# Side-chain swaps in a nanobody against a bacterial DUF3630 family protein

The starting design is a 118-residue nanobody (VHH) that sets all three CDR loops against the strands and neighbouring loops of a bacterial DUF3630 family protein. All structures and binding effects described here are computed, not measured.

Target sequence: MYVELEVDQEFAAICKQIKEENKSEAEWRLIESDSMFQTENYEGGFDATEMEFCFSYYDAAGREYWFQLPLAQVQEIAAGKSLKLYLREAEK

Starting nanobody: QVQLVESGGGLVQAGGSLRLSCAASRSDVLIKIMGWYRQAPGKQRELVADIRMFGITNYADSVKGRFTIARDNAKNTAYLQMNSLKPEDTAVYYCNAITMRDPREDLWGQGTQVTVSS

Predicted structure:
């Protein structure tokens, strides 16, 4: 089961940081653990086994959700496109 | 599949030190949390220490000030430095990791015996 969440400014800021790195997927693959990003409610980075950016989101109650985005969608969000995130609940 | 490869356990006298290591078998998987749990005979498994990808650590009260967890993200490896060991630290220590790609993917090592003699 998943929950839809409108991209907020907090996550859009992460997407802008990723876009500013100006790296292809192949370049992101090479930096593995150095592809980590964190804000108050989001944390994640590039996972080369998935070839996508993987994130956790924590809501106000501390519940964890998770989602994955390809680089192309990260770039769209950074450019200001309205997108929805499709979050899966993480069980405690 | 990603496997956790543990090393570093053994027998040590009280007051001594040991260092445990736990390496993920793949360097290209992003790991959110790495850490150790321990289980002594007749007791429930308890968290000892864990470390998040940005270095935030969490310690059980019983080990604070004596144990230090560290992480080398380039090697996908965590280390547990155990100082001032006590007989009550005797347990099987299990490395645990939670991946970023799926927080339900809960990885466990085979377990490493630590025995502290008086």
């Amino acid at each position: 089961m998943y929950v839809e969440l409108e991209v907020d400014q907090e996550f859009a800021a992460i997407c802008k940081q990723i876009k500013e790195e100006n790296k292809s997927e192949a370049e992101w693959r090479l930096i593995e653990s150095d592809s980590m990003f964190q804000t108050e409610n989001y944390e994640g980075g590039f996972d080369a086994t998935e070839m996508e950016f993987c994130f956790s989101y924590y809501d106000a109650a501390g519940r964890e959700y998770w989602f994955q985005l390809p680089l192309a969608q990260v770039q769209e969000i950074a450019a200001g496109k309205s997108l929805k995130l499709y979050l899966r609940e993480a069980e405690k | 599949q990603v496997q956790l490869v543990e090393s570093g356990g053994g027998l040590v006298q009280a007051g001594g030190s040991l260092r445990l290591s736990c390496a993920a078998s793949r360097s290209d998987v992003l790991i959110k949390i790495m850490g150790w749990y321990r289980q002594a005979p007749g007791k429930q498994r308890e968290l000892v220490a864990d470390i998040r990808m940005f270095g935030i650590t969490n310690y059980a009260d019983s080990v604070k000030g004596r144990f230090t967890i560290a992480r080398d993200n380039a090697k996908n490896t965590a280390y547990l430095q155990m100082n001032s060991l006590k007989p009550e630290d005797t347990a099987v220590y299990y490395c645990n990791a939670i991946t970023m790609r799926d927080p339900r993917e809960d990885l466990w090592g085979q377990g490493t015996q630590v025995t502290v003699s008086s």

Numbering is sequential along each chain rather than by an antibody scheme, and residues belong to the nanobody unless marked as the target's. In CDR1, D28 and L30 hydrogen-bond with target A48 and D47, while K32 forms a salt bridge with target E64. In CDR2, R52 pairs with target E43, and M53 and F54 rest against target M36. In CDR3, M100 covers target E43, G44, C54 and F55, R101 reaches target D47, T49, E50 and Q68, and D102 and P103 lie against target W66.

Candidate 1. If R104G is engineered into this binder, the target is predicted to find it a looser partner. The CDR3 arginine only grazes target A90 and E91, and glycine makes no lasting contact. D102 gains a salt bridge with target R88, but M100 leaves target E43 and G44, and R101 loses its backbone hydrogen bond to target Q68. Glycine's flexibility may unsettle the loop.

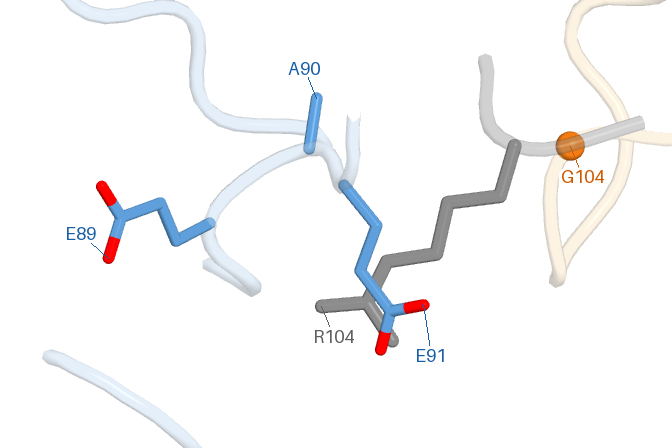
R104G near target E89, A90 and E91, with the old side chain in gray, the new residue in orange and the target's residues in blue. Only one of the repeated predictions is pictured each time, with dashes for its possible hydrogen bonds; a bond that most other predictions lack is treated as absent in the text.

Candidate 2. For D28V+V29Q+R52Y, predicted binding is far lower. Beforehand, D28 bonds backbone to backbone with target A48, V29 brushes target D47 and T49, and R52 engages target E43 and Y58. Tyrosine cannot keep the salt bridge, but the variant has no reliable placement, and no single swap can be blamed.

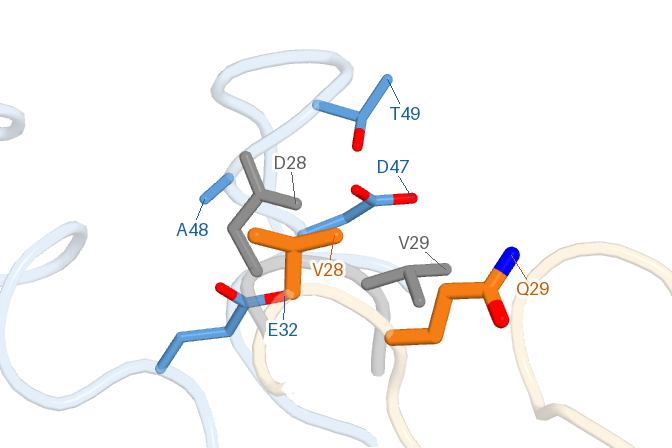
D28V and V29Q near target E32, D47, A48 and T49.

Candidate 3. The computed outcome of K32N is a large loss of binding, with no dependable pose. The lysine lies along target E43 and forms a salt bridge with target E64. Asparagine is shorter and neutral, so this acidic patch probably needs the reach, the positive charge or both.

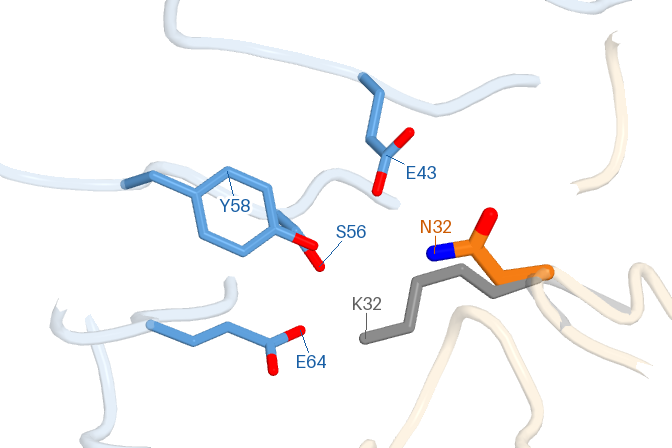
K32N, laid onto the earlier design's pose, near target E43, S56, Y58 and E64.

Candidate 4. With V29I, the target is predicted to find the nanobody a tighter partner. Valine only skims target D47 and T49, whereas isoleucine settles against T49. The extra carbon probably closes a small gap while preserving a branched, nonpolar side chain. This becomes the running best.

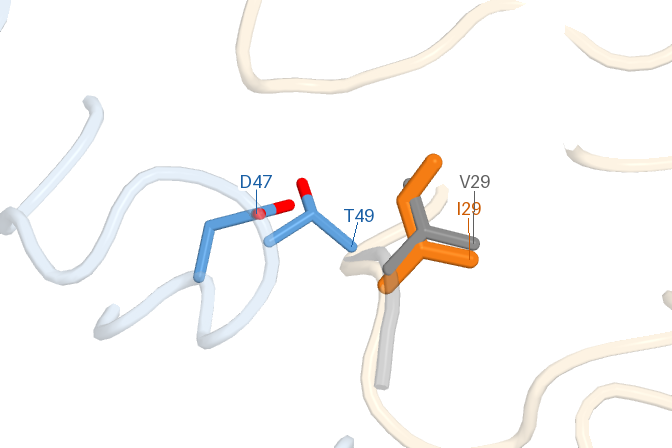
V29I beside target D47 and T49.

Candidate 5. For D28W, modelled binding is lower. Tryptophan keeps the aspartate's contact with target E32 and A48 and adds target T49, but the backbone hydrogen bond to A48 disappears. The added surface evidently does not make up for what the aspartate provides.

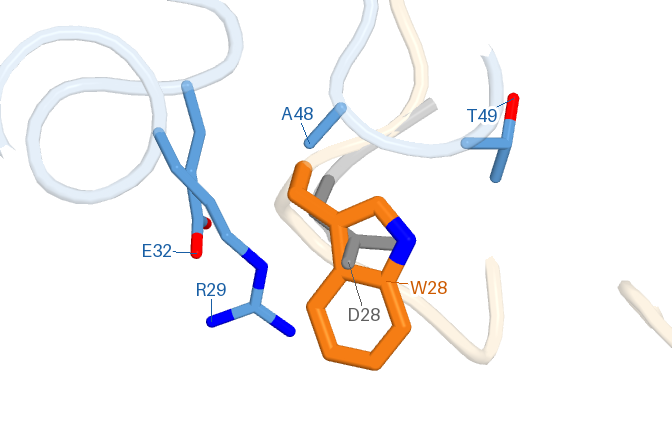
D28W among target R29, E32, A48 and T49.

Candidate 6. The predicted outcome of S27Y+D102L+P103L is a large loss of binding. In the running best, S27 hydrogen-bonds with target E32 and S33, D102 rests on target W66, and P103 fits against target E64, W66 and A90. The variant cannot be placed with confidence. Losing proline's rigidity could contribute, although the swaps are not separated here.

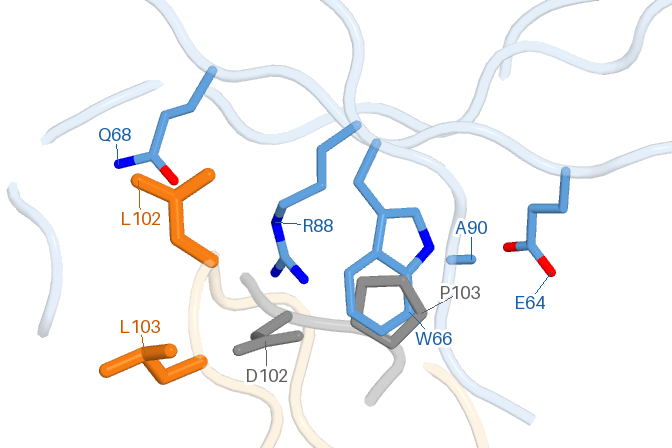
D102L and P103L near target E64, W66, Q68, R88 and A90.

Candidate 7. If R26S+F54W+P103T is introduced, the target is expected to find a far looser partner, and the pose is again uncertain. Before the swaps, R26 is marginal at target T49, and F54 lies across target M36, F37 and Q38. This candidate shares the loss of P103 with the previous one, which suggests a role for the proline without proving it.

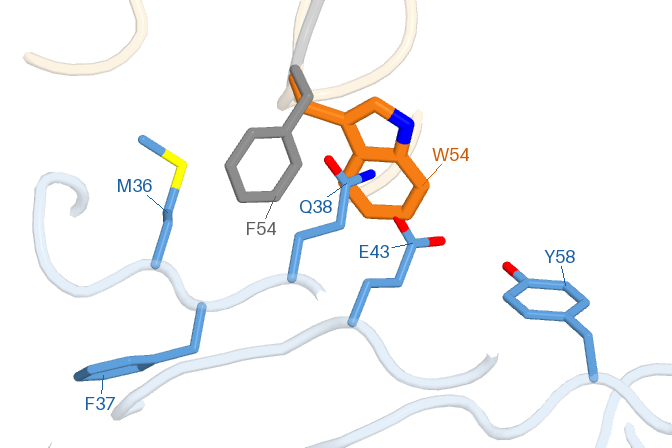
F54W, laid onto the earlier design's pose, near target M36, F37, Q38, E43 and Y58.

Candidate 8. For R26Y, computed binding is lower. Arginine grazes target T49, and tyrosine finds no stable contact. M53 gains contact with target E43 and G44, but D28 now sits close to the like-charged target E32. The arginine may help to offset negative charge in this region.

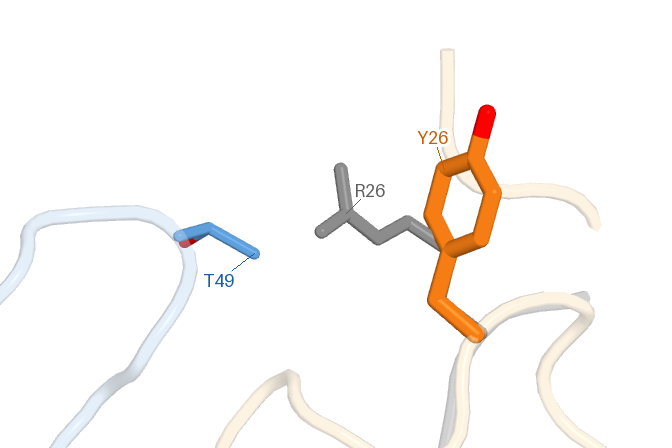
R26Y near target T49.

Candidate 9. The modelled outcome of M100I is a large loss of binding. Isoleucine still meets target G44, C54 and F55 but no longer target E43. Further away, D28 loses its hold on target A48, and I29 leaves target T49. A side chain branched near the backbone may sit less well than flexible methionine, shifting the nanobody enough to lift CDR1.

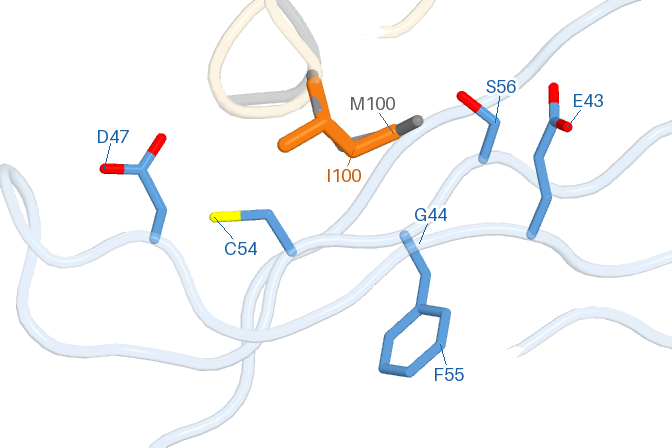
M100I among target E43, G44, D47, C54, F55 and S56.

Candidate 10. With R52H, the target is predicted to find a tighter partner. Arginine's salt bridge with target E43 and hydrogen bond to target Y58 give way to a histidine hydrogen bond with E43. M53 gains contact with target E43 and M100 with target S56, while framework N73 leaves target M36. The compact ring may let its neighbours sit closer. The swap joins V29I in the running best.

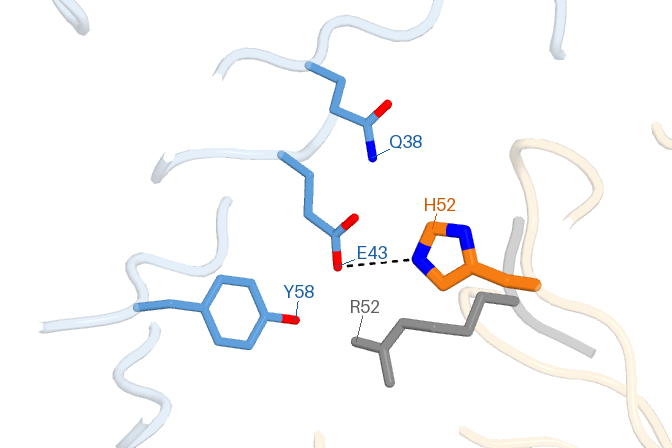
R52H near target Q38, E43 and Y58.

Candidate 11. For D28I, predicted binding is lower. Isoleucine preserves both the backbone bond and the contact with target A48, and it also touches target T49, so the contacts do not explain the loss. Together with D28W, this suggests that the position suits a small, charged side chain better than a hydrophobic one.

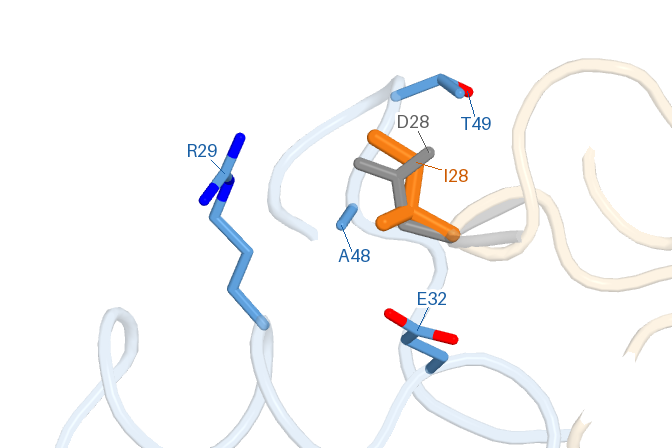
D28I among target R29, E32, A48 and T49.

Candidate 12. The computed outcome of D102N is a loss of binding. Aspartate rests against target W66, while asparagine only brushes target W66, F67, Q68 and R88. K32 gains a hydrogen bond to target Y58, but M100 leaves target E43 and S56, and R101 loses its backbone bond to target Q68. The two side chains are similar in shape, so the negative charge may help to position CDR3.

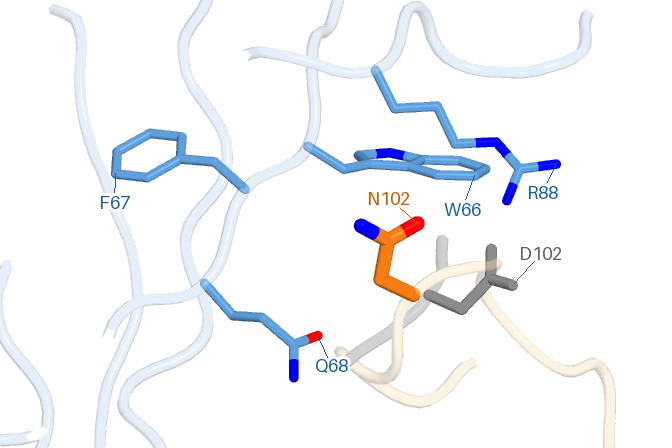
D102N near target W66, F67, Q68 and R88.

Candidate 13. If L30N is introduced, the target is expected to find a far looser partner, with no trustworthy pose. Leucine lies over target M36, G45 and D47 and makes a backbone hydrogen bond to D47. Glycine leaves the target's strand exposed, and a polar amide is probably a poor cover for it.

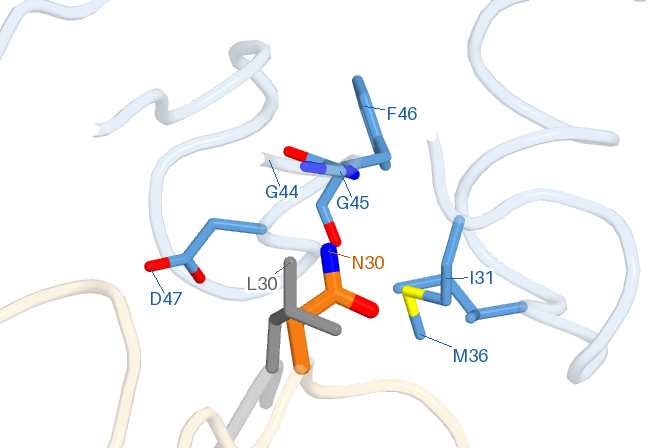
L30N near target M36, G44, G45, F46 and D47.

Candidate 14. For D102L, modelled binding is lower. Leucine extends the contact from target W66 to target Q68 and R88, and K32 gains bonds to target E43 and S56. However, M53 and M100 leave target E43, and R101 again loses its backbone bond to target Q68. Both neutral replacements disturb CDR3 similarly, which supports a role for the aspartate's charge.

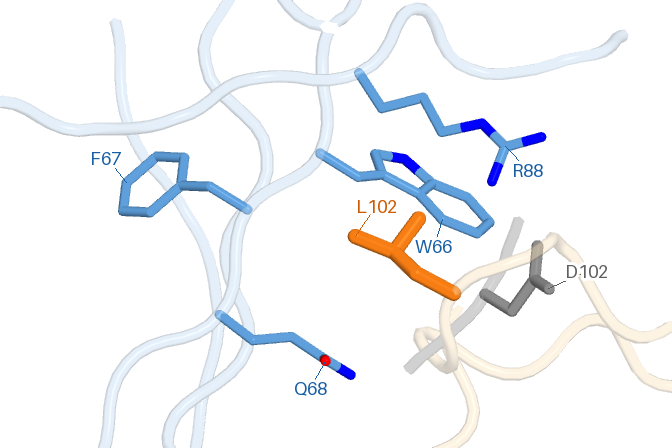
D102L near target W66, F67, Q68 and R88, with the old binder laid onto the new pose.

Candidate 15. The predicted outcome of S27H+F54S+R104N is a gain in binding. S27 has no persistent contact at this stage, whereas histidine lies against target E32 and makes backbone hydrogen bonds with target S33. Serine gives up most of F54's contact with target M36, F37 and Q38. R104 touches target A90 and K92 near the like-charged target R88, while asparagine avoids that repulsion and hydrogen-bonds to the backbone of target E91. The credit cannot be divided, and all three swaps enter the running best.

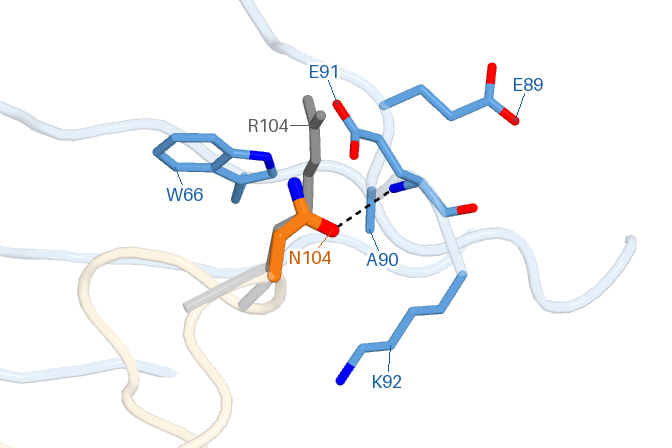
R104N near target W66, E89, A90, E91 and K92.

Candidate 16. With L30R, the target is predicted to find a far looser partner. Leucine here contacts target S33, G45 and D47, and the arginine variant has no reliable placement despite the acidic residues nearby. As with L30N, the likely cause is a polar group on a patch that suits a nonpolar one.

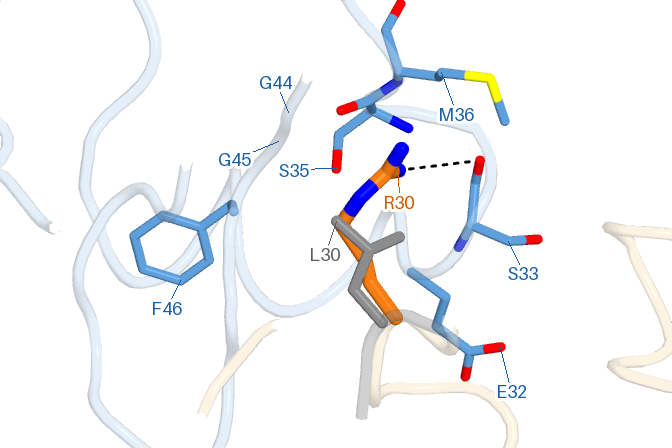
L30R near target E32, S33, M36, G44, G45 and F46.

Candidate 17. For R26N+D28T+N104H, computed binding is lower. Position 26 remains marginal at target T49. T28 keeps the backbone bond to target A48 and touches target E32, but its bond to target T49 is no longer backbone to backbone. H104 moves the hydrogen bond from the backbone of target E91 to that of target A90. I29 trades its close fit against target T49 for a backbone bond, and K32 loses its bond to target Y58. No one swap can be held responsible.

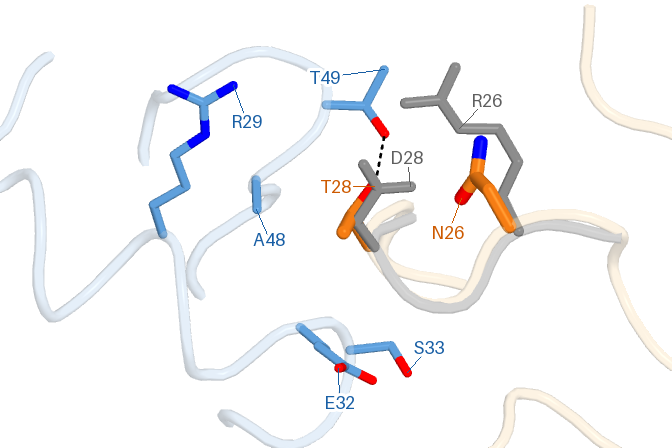
D28T and R26N near target R29, E32, S33, A48 and T49.

The best design overall is candidate 15, carrying S27H+V29I+R52H+F54S+R104N. Its predicted binding is far better than that of the start, and its modelled interface is confident.

Final nanobody: QVQLVESGGGLVQAGGSLRLSCAASRHDILIKIMGWYRQAPGKQRELVADIHMSGITNYADSVKGRFTIARDNAKNTAYLQMNSLKPEDTAVYYCNAITMRDPNEDLWGQGTQVTVSS

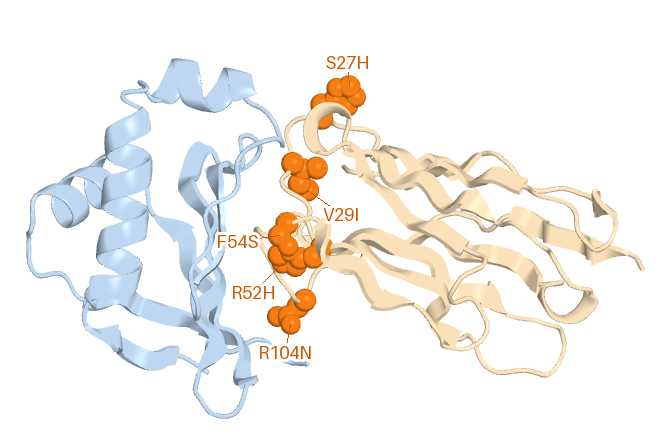
The final complex, with the target in pale blue, the nanobody in pale orange and the side chains that differ from the start as orange spheres.

The predictions favor an interface built on three residues: nonpolar L30 over target G45 and D47, long and positive K32 reaching target E64, and flexible M100 over target G44, C54 and F55. Around them, they favor isoleucine at 29 against target T49, histidine at 52 bonding to target E43, and aspartate at both 28 and 102. R101, never swapped, links target E50 and Q68, and P103 appears worth keeping against target W66, though it was changed only in combination. H27, S54 and N104 are supported as a set.

The predictions disfavor polar side chains at 30, a short neutral one at 32, isoleucine at 100, hydrophobic bulk at 28, neutral replacements at 102, tyrosine at 26 and glycine at 104. Extra contact alone is a poor guide on this target, and the favored designs preserve the backbone hydrogen bonds to target D47, A48 and Q68.